# Side-chain swaps in a minibinder against a bacterial amidohydrolase family protein

The target is a bacterial protein of the nicotinamide-nucleotide amidohydrolase family, or possibly one domain of it. The site combines a helical segment near the start of its chain with a strand and a long, arginine-rich helix near the end.

Target sequence: MQAAIGKAVFGVDTGALEDVIVAALIERGETLATAESCTGGRLSAAITSVAGASAAFMEGACVYANEAKMRTCDVDAGALAQYGAVSEIVARQLAEGIRERAGTTYGLSTTGVAGPGGGTPEKPVGTVHVALATPQGTFHRQLRLGGDRDRITRYAAASALDLLRRHLQGVLHGDNL

The binder has 63 residues and faces this site with its second and third helices.

Starting binder: MSYEEDLEEILRRYPSRDDGLPELFRLMDRIDAEGEESGSPDEAVYLALDLYFEFAAFYRRRQ

Backbone model:
């Protein structure tokens, strides 16, 4: 019988970022949880595609509705009303909330306008916020991504992973706090 | 040398993805730092991700 089912034989579905991140977390004895909006589970799926990820990846929540953001991640209702779900403050609260709820070392979040609709002049299609909550504080990055919904969500997930990779490798500086 | 030329050199030098990966991350970090210095941090992040996906696609095709 073959040792693998379908495409899993050589980690064909895993990317370089998620491989490095999972290995680093396991080596450090650290854990991760994710709170996704615009990426719709894509970030969690990238992480779980790595064999052995369950040693470090504890929980992923797709909190698409505003009520889910409040219930699952303790996002402030006032922040949602004032700034909207696609905002720095909500991205930070999502990451912080999932970190606290899961009891993990890190929390990663994504929120944005993936398109093709839903954009405004102030937050056009491709507006994305990612955040990383750590024991030392929360880092945030805003992006303006191009392309279709698939490209926007793929790049949003990669950006969140890269934010964590930079932190783990000591090249993420505190000016984002 | 352009960032695309830097990526091409990495791809040429390293037969395996994992051997090239530290150099790719160094390139991505340099792009980010130079983007901050030049006042174009959002464009730098986007470019770094473009190069990351190009890197990943190159080695995927060789498997």
């Amino acid at each position: 019988m073959q040792a693998a089912i379908g495409k899993a034989v050589f980690g064909v579905d895993t990317g370089a970022l998620e491989d490095v991140i999972v290995a680093a977390l396991i080596e450090r004895g650290e854990t991760l949880a994710t709170a996704e909006s615009c990426t719709g589970g894509r970030l969690s799926a990238a992480i779980t595609s790595v064999a052995g990820a369950s040693a470090a990846f504890m929980e992923g929540a797709c909190v698409y509705a505003n009520e889910a953001k409040m219930r699952t991640c303790d996002v402030d209702a006032g922040a949602l009303a004032q700034y909207g779900a696609v905002s720095e403050i909500v991205a930070r609260q999502l990451a912080e909330g999932i970190r606290e709820r899961a009891g993990t070392t890190y929390g990663l979040s994504t929120t944005g306008v993936a398109g093709p609709g839903g954009g405004t002049p102030e937050k056009p299609v491709g507006t994305v916020h990612v955040a990383l909550a750590t024991p030392q504080g929360t880092f945030h990055r805003q992006l303006r991504l191009g392309g279709d919904r698939d490209r926007i969500t793929r790049y949003a997930a990669a950006s969140a992973l890269d934010l964590l990779r930079r932190h783990l490798q000591g090249v993420l500086h505190g000016d984002n706090l | 040398m352009s960032y695309e030329e830097d990526l091409e050199e990495i791809l040429r030098r390293y037969p395996s993805r994992d051997d090239g990966l530290p150099e790719l991350f160094r390139l991505m970090d340099r792009i980010d730092a130079e983007g901050e210095e030049s006042g174009s941090p959002d464009e730098a992040v986007y470019l770094a991700l473009d190069l990351y996906f190009e890197f990943a696609a190159f080695y995927r095709r060789r498997q």

All structures and judgments about binding here come from computation, not from experiment. Each candidate is made from the working design, the best so far, and compared with it.

## 1. F53M

F53M is predicted to be neutral and is not kept. On binder helix 3, Phe53 rests against target Arg154, Tyr155 and Ala158. Methionine loses Ala158 but retains the others, suggesting that a flexible hydrophobic chain can stand in for the ring.

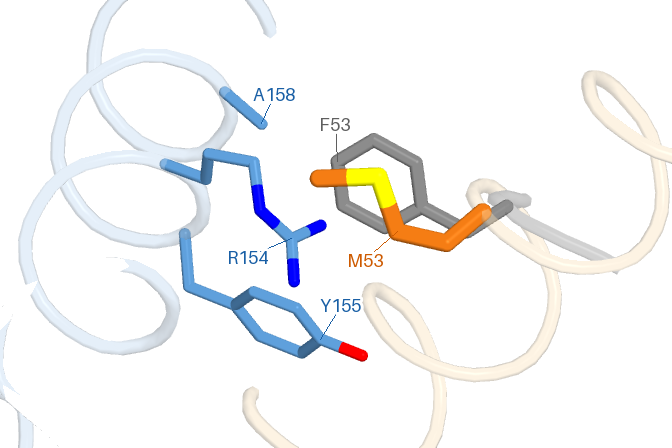
F53M beside target Arg154, Tyr155 and Ala158, with the old side chain gray, the new one orange and target residues blue. Each close-up shows one of several predicted models, with close polar atoms joined by dashes; a bond that most other predictions lack is treated as absent in the text.

## 2. F25D

F25D underperforms severely in silico and is discarded. Phe25, on binder helix 2, lies against target Leu17, Val20 and Arg165. The candidate docks differently, with Asp25 hydrogen bonding to the backbone of target Gly146. A short, charged side chain probably cannot cover the largely nonpolar patch that holds the ring.

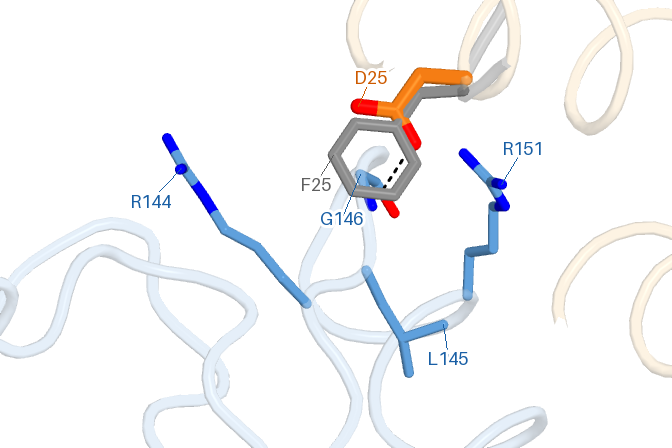
F25D near target Arg144, Leu145, Gly146 and Arg151, with the old binder superimposed on the new pose.

## 3. R17S+F25K+D50Y

R17S+F25K+D50Y is predicted to be strongly deleterious and is dropped. In the working design, Arg17 forms a salt bridge with target Asp19, Phe25 covers the nonpolar patch, and Asp50 pairs with target Arg151 while hydrogen bonding to Tyr155. The candidate cannot be placed reliably on the target, so its contacts are unknown, and no one swap can take the blame.

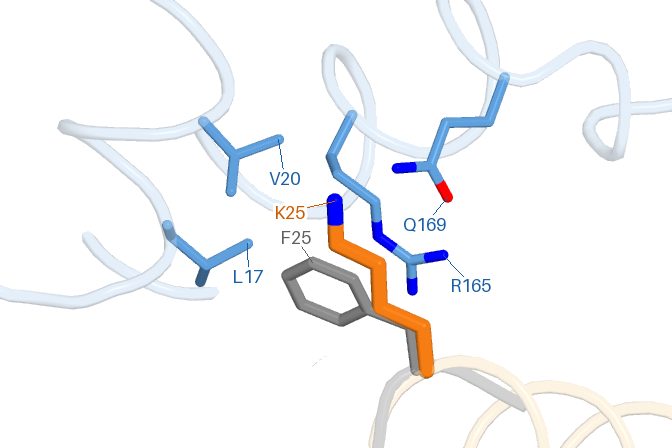
F25K near target Leu17, Val20, Arg165 and Gln169, with the candidate superimposed on the earlier pose.

## 4. R17L

R17L performs on a par with the working design in silico and is not adopted. On binder helix 2, leucine gives up the salt bridge to target Asp19 and only grazes Ala16, against which the arginine rested. That ion pair appears dispensable, as surface pairs competing with water often are.

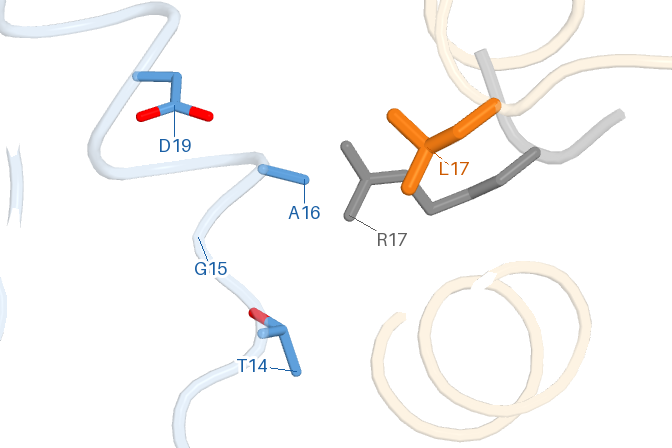
R17L beside target Thr14, Gly15, Ala16 and Asp19.

## 5. F53N

F53N underperforms in silico and is set aside. Binder Asn53 touches and hydrogen bonds to target Tyr155 but loses Arg154 and Ala158. A new hydrogen bond from binder Arg17 to the backbone of target Thr14 does not compensate. Since methionine is tolerated, hydrophobic bulk seems to matter more here than aromaticity.

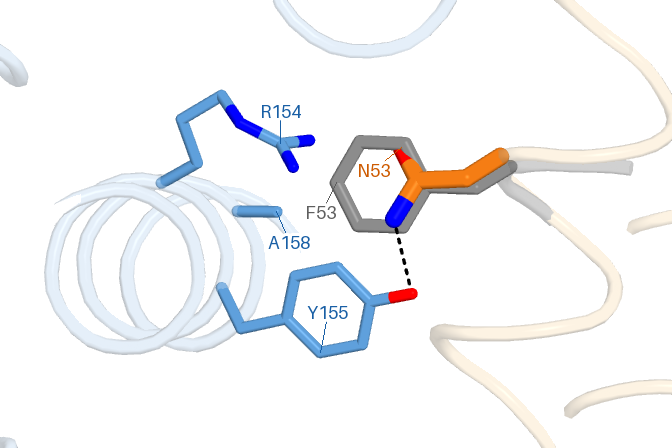
F53N beside target Arg154, Tyr155 and Ala158.

## 6. A33D

The prediction for A33D is neutral, so the working design stands. Ala33, on binder helix 2, has no consistent partner, whereas aspartate hydrogen bonds to target His173. A bond to this loop residue may only repay the cost of displacing water.

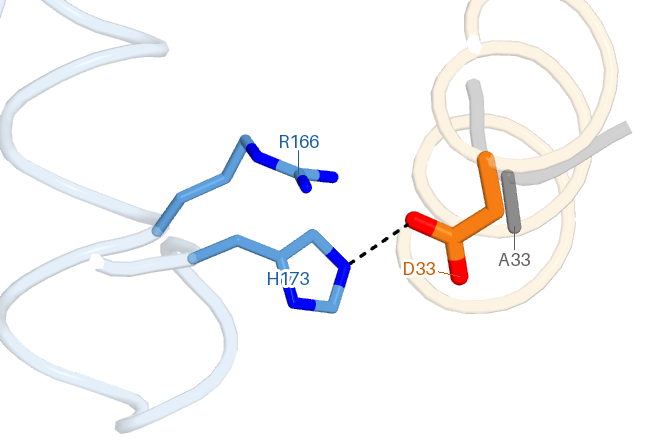
A33D beside target Arg166 and His173.

## 7. E36I+Y46H+R60Q

E36I+Y46H+R60Q is predicted to be neutral and is not carried forward. On binder helix 2, Ile36 removes a negative charge near target Asp175 but finds no lasting partner. On helix 3, His46 preserves tyrosine's contacts with target Leu145, Tyr155 and Arg151 and adds a hydrogen bond to the Gly146 backbone.

Binder Gln60 bonds to the backbone of target Thr14, where arginine merely brushed Val12, while binder Asp29 loses touch with target Val171. These effects may be small or may cancel.

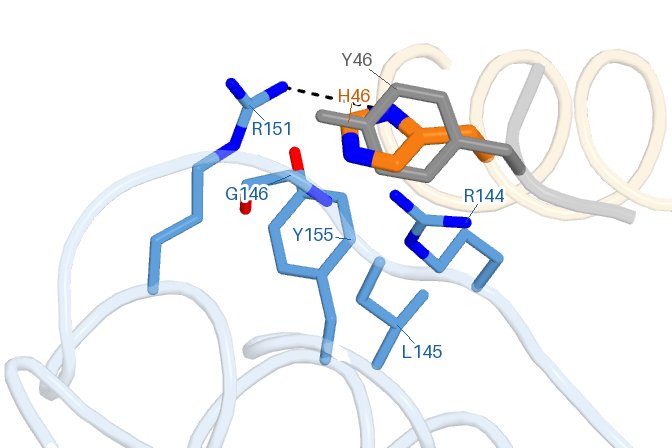
Y46H among target Arg144, Leu145, Gly146, Arg151 and Tyr155.

## 8. D29W+D42N+F53D

D29W+D42N+F53D underperforms by a wide margin in silico and is rejected. Beforehand, binder Asp29 forms salt bridges with target Arg165 and Arg166, binder Asp42 skims target Gln142, and binder Phe53 covers part of the long target helix. Afterward, no dependable arrangement emerges. Losing the salt bridges and replacing hydrophobic bulk with charge are both plausible causes, but they cannot be separated.

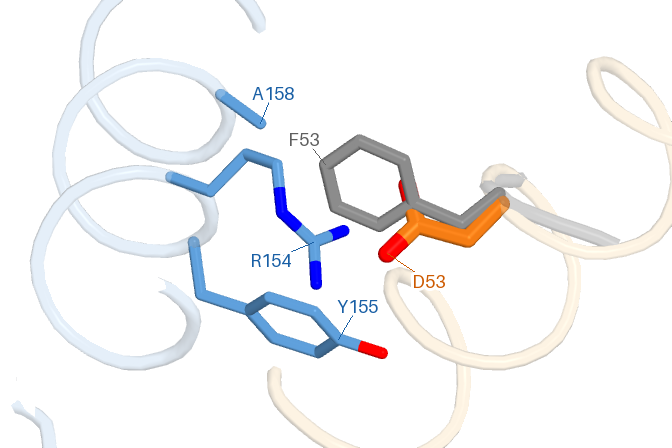
F53D near target Arg154, Tyr155 and Ala158, with the candidate overlaid on the earlier pose.

## 9. V45Y

V45Y matches the working design in silico and is not kept. Val45, on binder helix 3, contacts target Arg141 and Leu143. Tyrosine retains these and reaches far enough to hydrogen bond to Ser159 and Asp162.

Meanwhile, binder Tyr46 trades target Arg151 and Tyr155 for Leu143 and Arg144, and binder Asp29 loses target Val171. The larger ring's gains may be offset by this rearrangement.

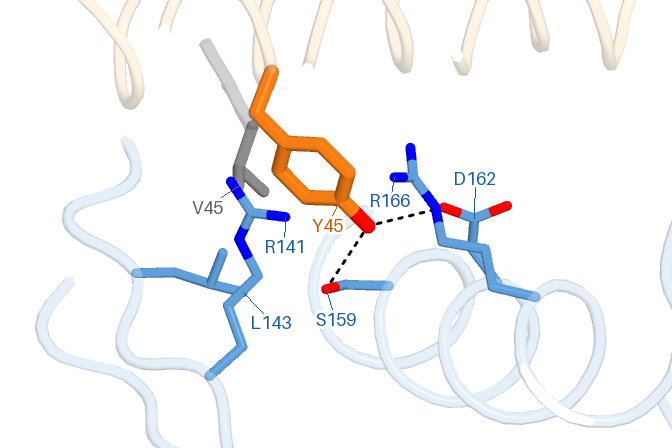
V45Y among target Arg141, Leu143, Ser159 and Asp162.

## 10. Y52W

Y52W is predicted to be highly deleterious, and tyrosine stays. From binder helix 3, Tyr52 lies against target Ala16 and Leu17 and hydrogen bonds to their backbone. Tryptophan still touches them, along with Gly15, but loses the hydrogen bonds. The precisely placed hydroxyl probably matters, although the larger ring may also fit poorly.

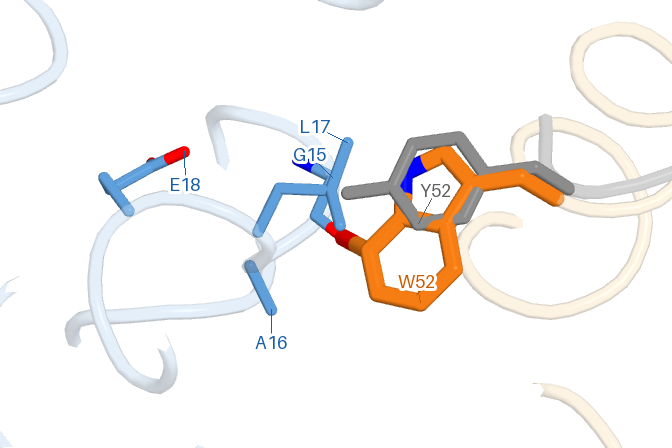
Y52W beside target Gly15, Ala16, Leu17 and Glu18.

## 11. E36F

E36F comes out neutral in silico and is not adopted. Binder Phe36 removes the like-charge approach to target Asp175 but makes only glancing contact with His173. Binder Arg17 also gains a hydrogen bond to the target Thr14 backbone. As candidate 7 hints, the apparent repulsion seems to cost little.

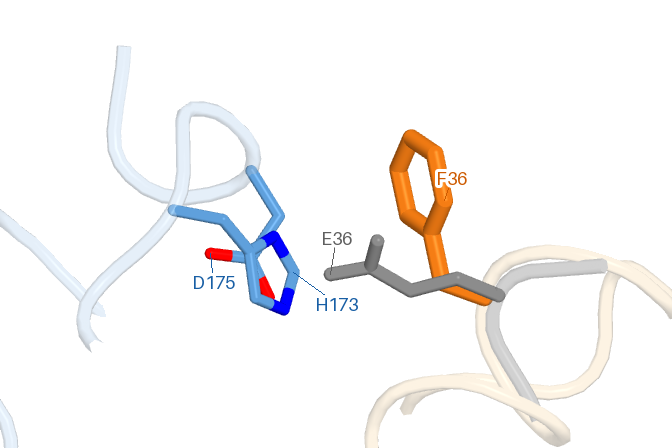
E36F near target His173 and Asp175.

## 12. F25H

F25H greatly underperforms in silico and is discarded. Binder His25 keeps contact with target Val20 and Arg165 but no longer reaches Leu17. Together with F25D, this suggests that the patch needs a large nonpolar side chain, and that a smaller, polar ring will not do.

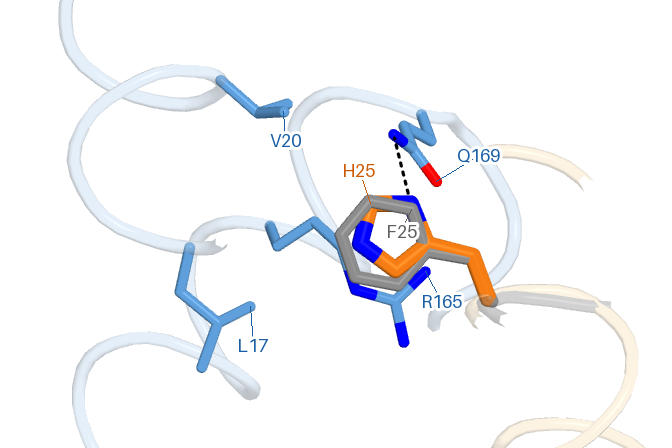
F25H beside target Leu17, Val20, Arg165 and Gln169.

## 13. D32Q

D32Q outperforms the working design in silico and replaces it. Asp32, on binder helix 2, forms salt bridges with target Arg141 and Arg166. Glutamine hydrogen bonds to those arginines and also to target Asp162. Elsewhere, binder Tyr46 gains a hydrogen bond to the target Gly146 backbone.

An amide both donates and accepts hydrogen bonds, so it probably suits this mixed-charge cluster better than a carboxylate, which would repel target Asp162.

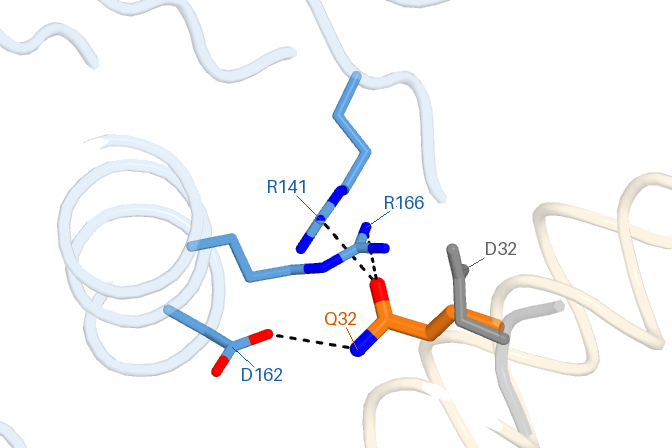
D32Q among target Arg141, Asp162 and Arg166.

## 14. A33D+V45T+Y46E

Added to D32Q, A33D+V45T+Y46E is predicted to be beneficial and joins the working design. Unlike alanine, binder Asp33 forms a salt bridge with target Arg166 and a hydrogen bond with His173. Binder Thr45 keeps valine's contact with target Leu143 but loses Arg141. Binder Glu46 retains target Leu145, Tyr155 and the Gly146 backbone bond, and turns the hydrogen bond with Arg151 into a salt bridge.

Better charge matching with the target's arginines is a likely explanation. No single swap earns the credit, and A33D alone is predicted to be neutral in the starting binder.

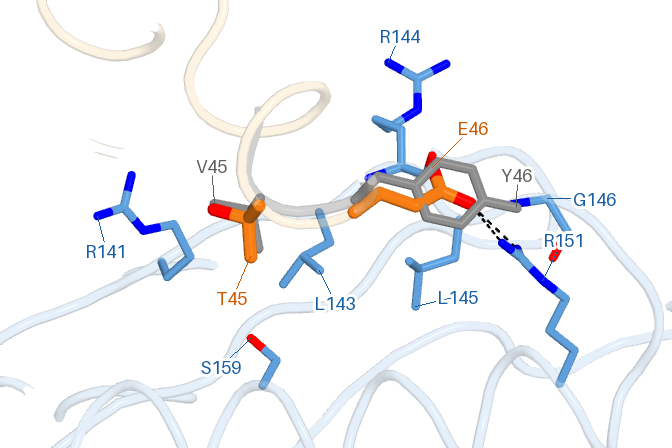
Y46E and V45T near target Arg141, Leu143, Leu145, Gly146 and Arg151.

## 15. D42P

With D42P, the predicted effect is neutral, and aspartate remains. Early in binder helix 3, Asp42 now rests on target Leu143, and proline adds contact with Arg144. Proline is often accommodated near the start of a helix, which may explain its tolerance here.

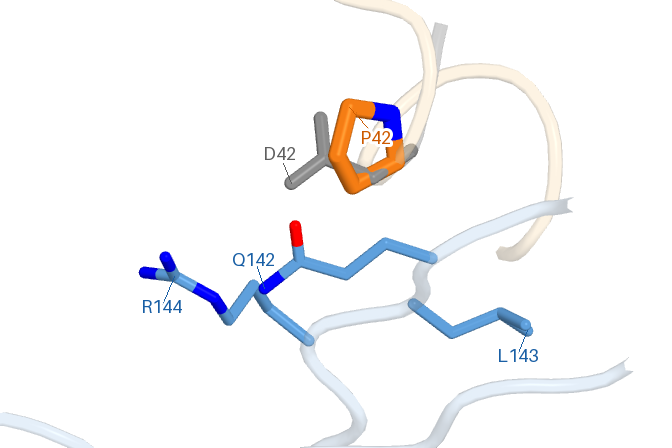
D42P beside target Gln142, Leu143 and Arg144.

## 16. T45Q

T45Q is predicted to be neutral and is not retained. Binder Gln45 keeps threonine's contact with target Leu143 and, being longer, regains Arg141. As with V45Y, extra contact from this position brings no evident advantage.

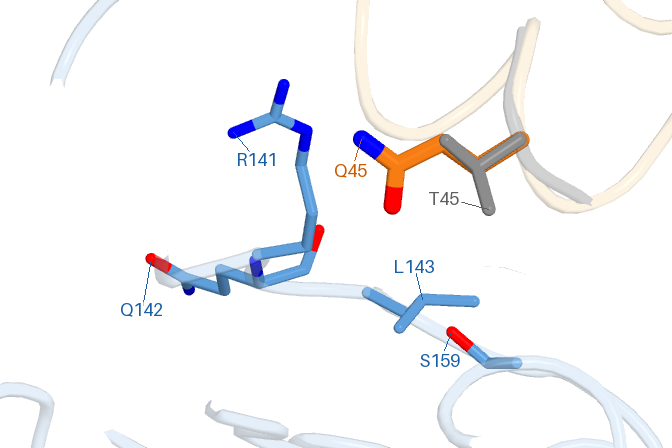
T45Q beside target Arg141, Gln142, Leu143 and Ser159.

## The final design and what the target favors

The best design is candidate 14, carrying D32Q+A33D+V45T+Y46E. It outperforms the starting binder in silico, and its interface is predicted with confidence.

Final binder: MSYEEDLEEILRRYPSRDDGLPELFRLMDRIQDEGEESGSPDEATELALDLYFEFAAFYRRRQ

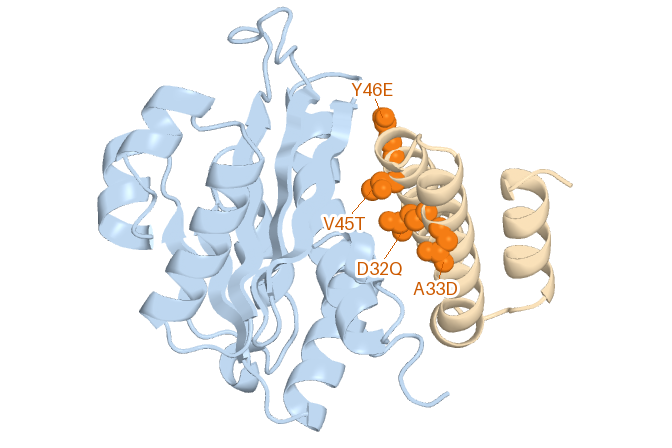
The final complex, with the target pale blue, the binder pale orange and side chains that differ from the start as orange spheres.

The predictions favor a hydrophobic core built on binder positions 25, 52 and 53. Position 25 prefers phenylalanine against target Leu17 and Val20. Position 52 prefers tyrosine, bonded to the backbone of target Ala16 and Leu17. Position 53 accepts phenylalanine or methionine against target Arg154 and Tyr155. Binder Leu21 and Leu49 add packing but are untested.

Around this core, the favored design sets acids against arginines: binder Asp29 with target Arg165 and Arg166, binder Asp33 with target Arg166, and binder Glu46 and Asp50 with target Arg151. Their separate contributions remain unresolved. At binder position 32, glutamine is preferred to aspartate, and in the final complex it links target Asp162 and Arg166, while binder Glu36 pairs with target Arg141. Binder positions 17, 36, 42 and 45 appear tolerant.

The predictions argue against small polar or charged residues at binder positions 25 and 53, and against tryptophan at 52. They favor preserving the core and matching the polar side chains around it to all the nearby target charges, acidic as well as basic.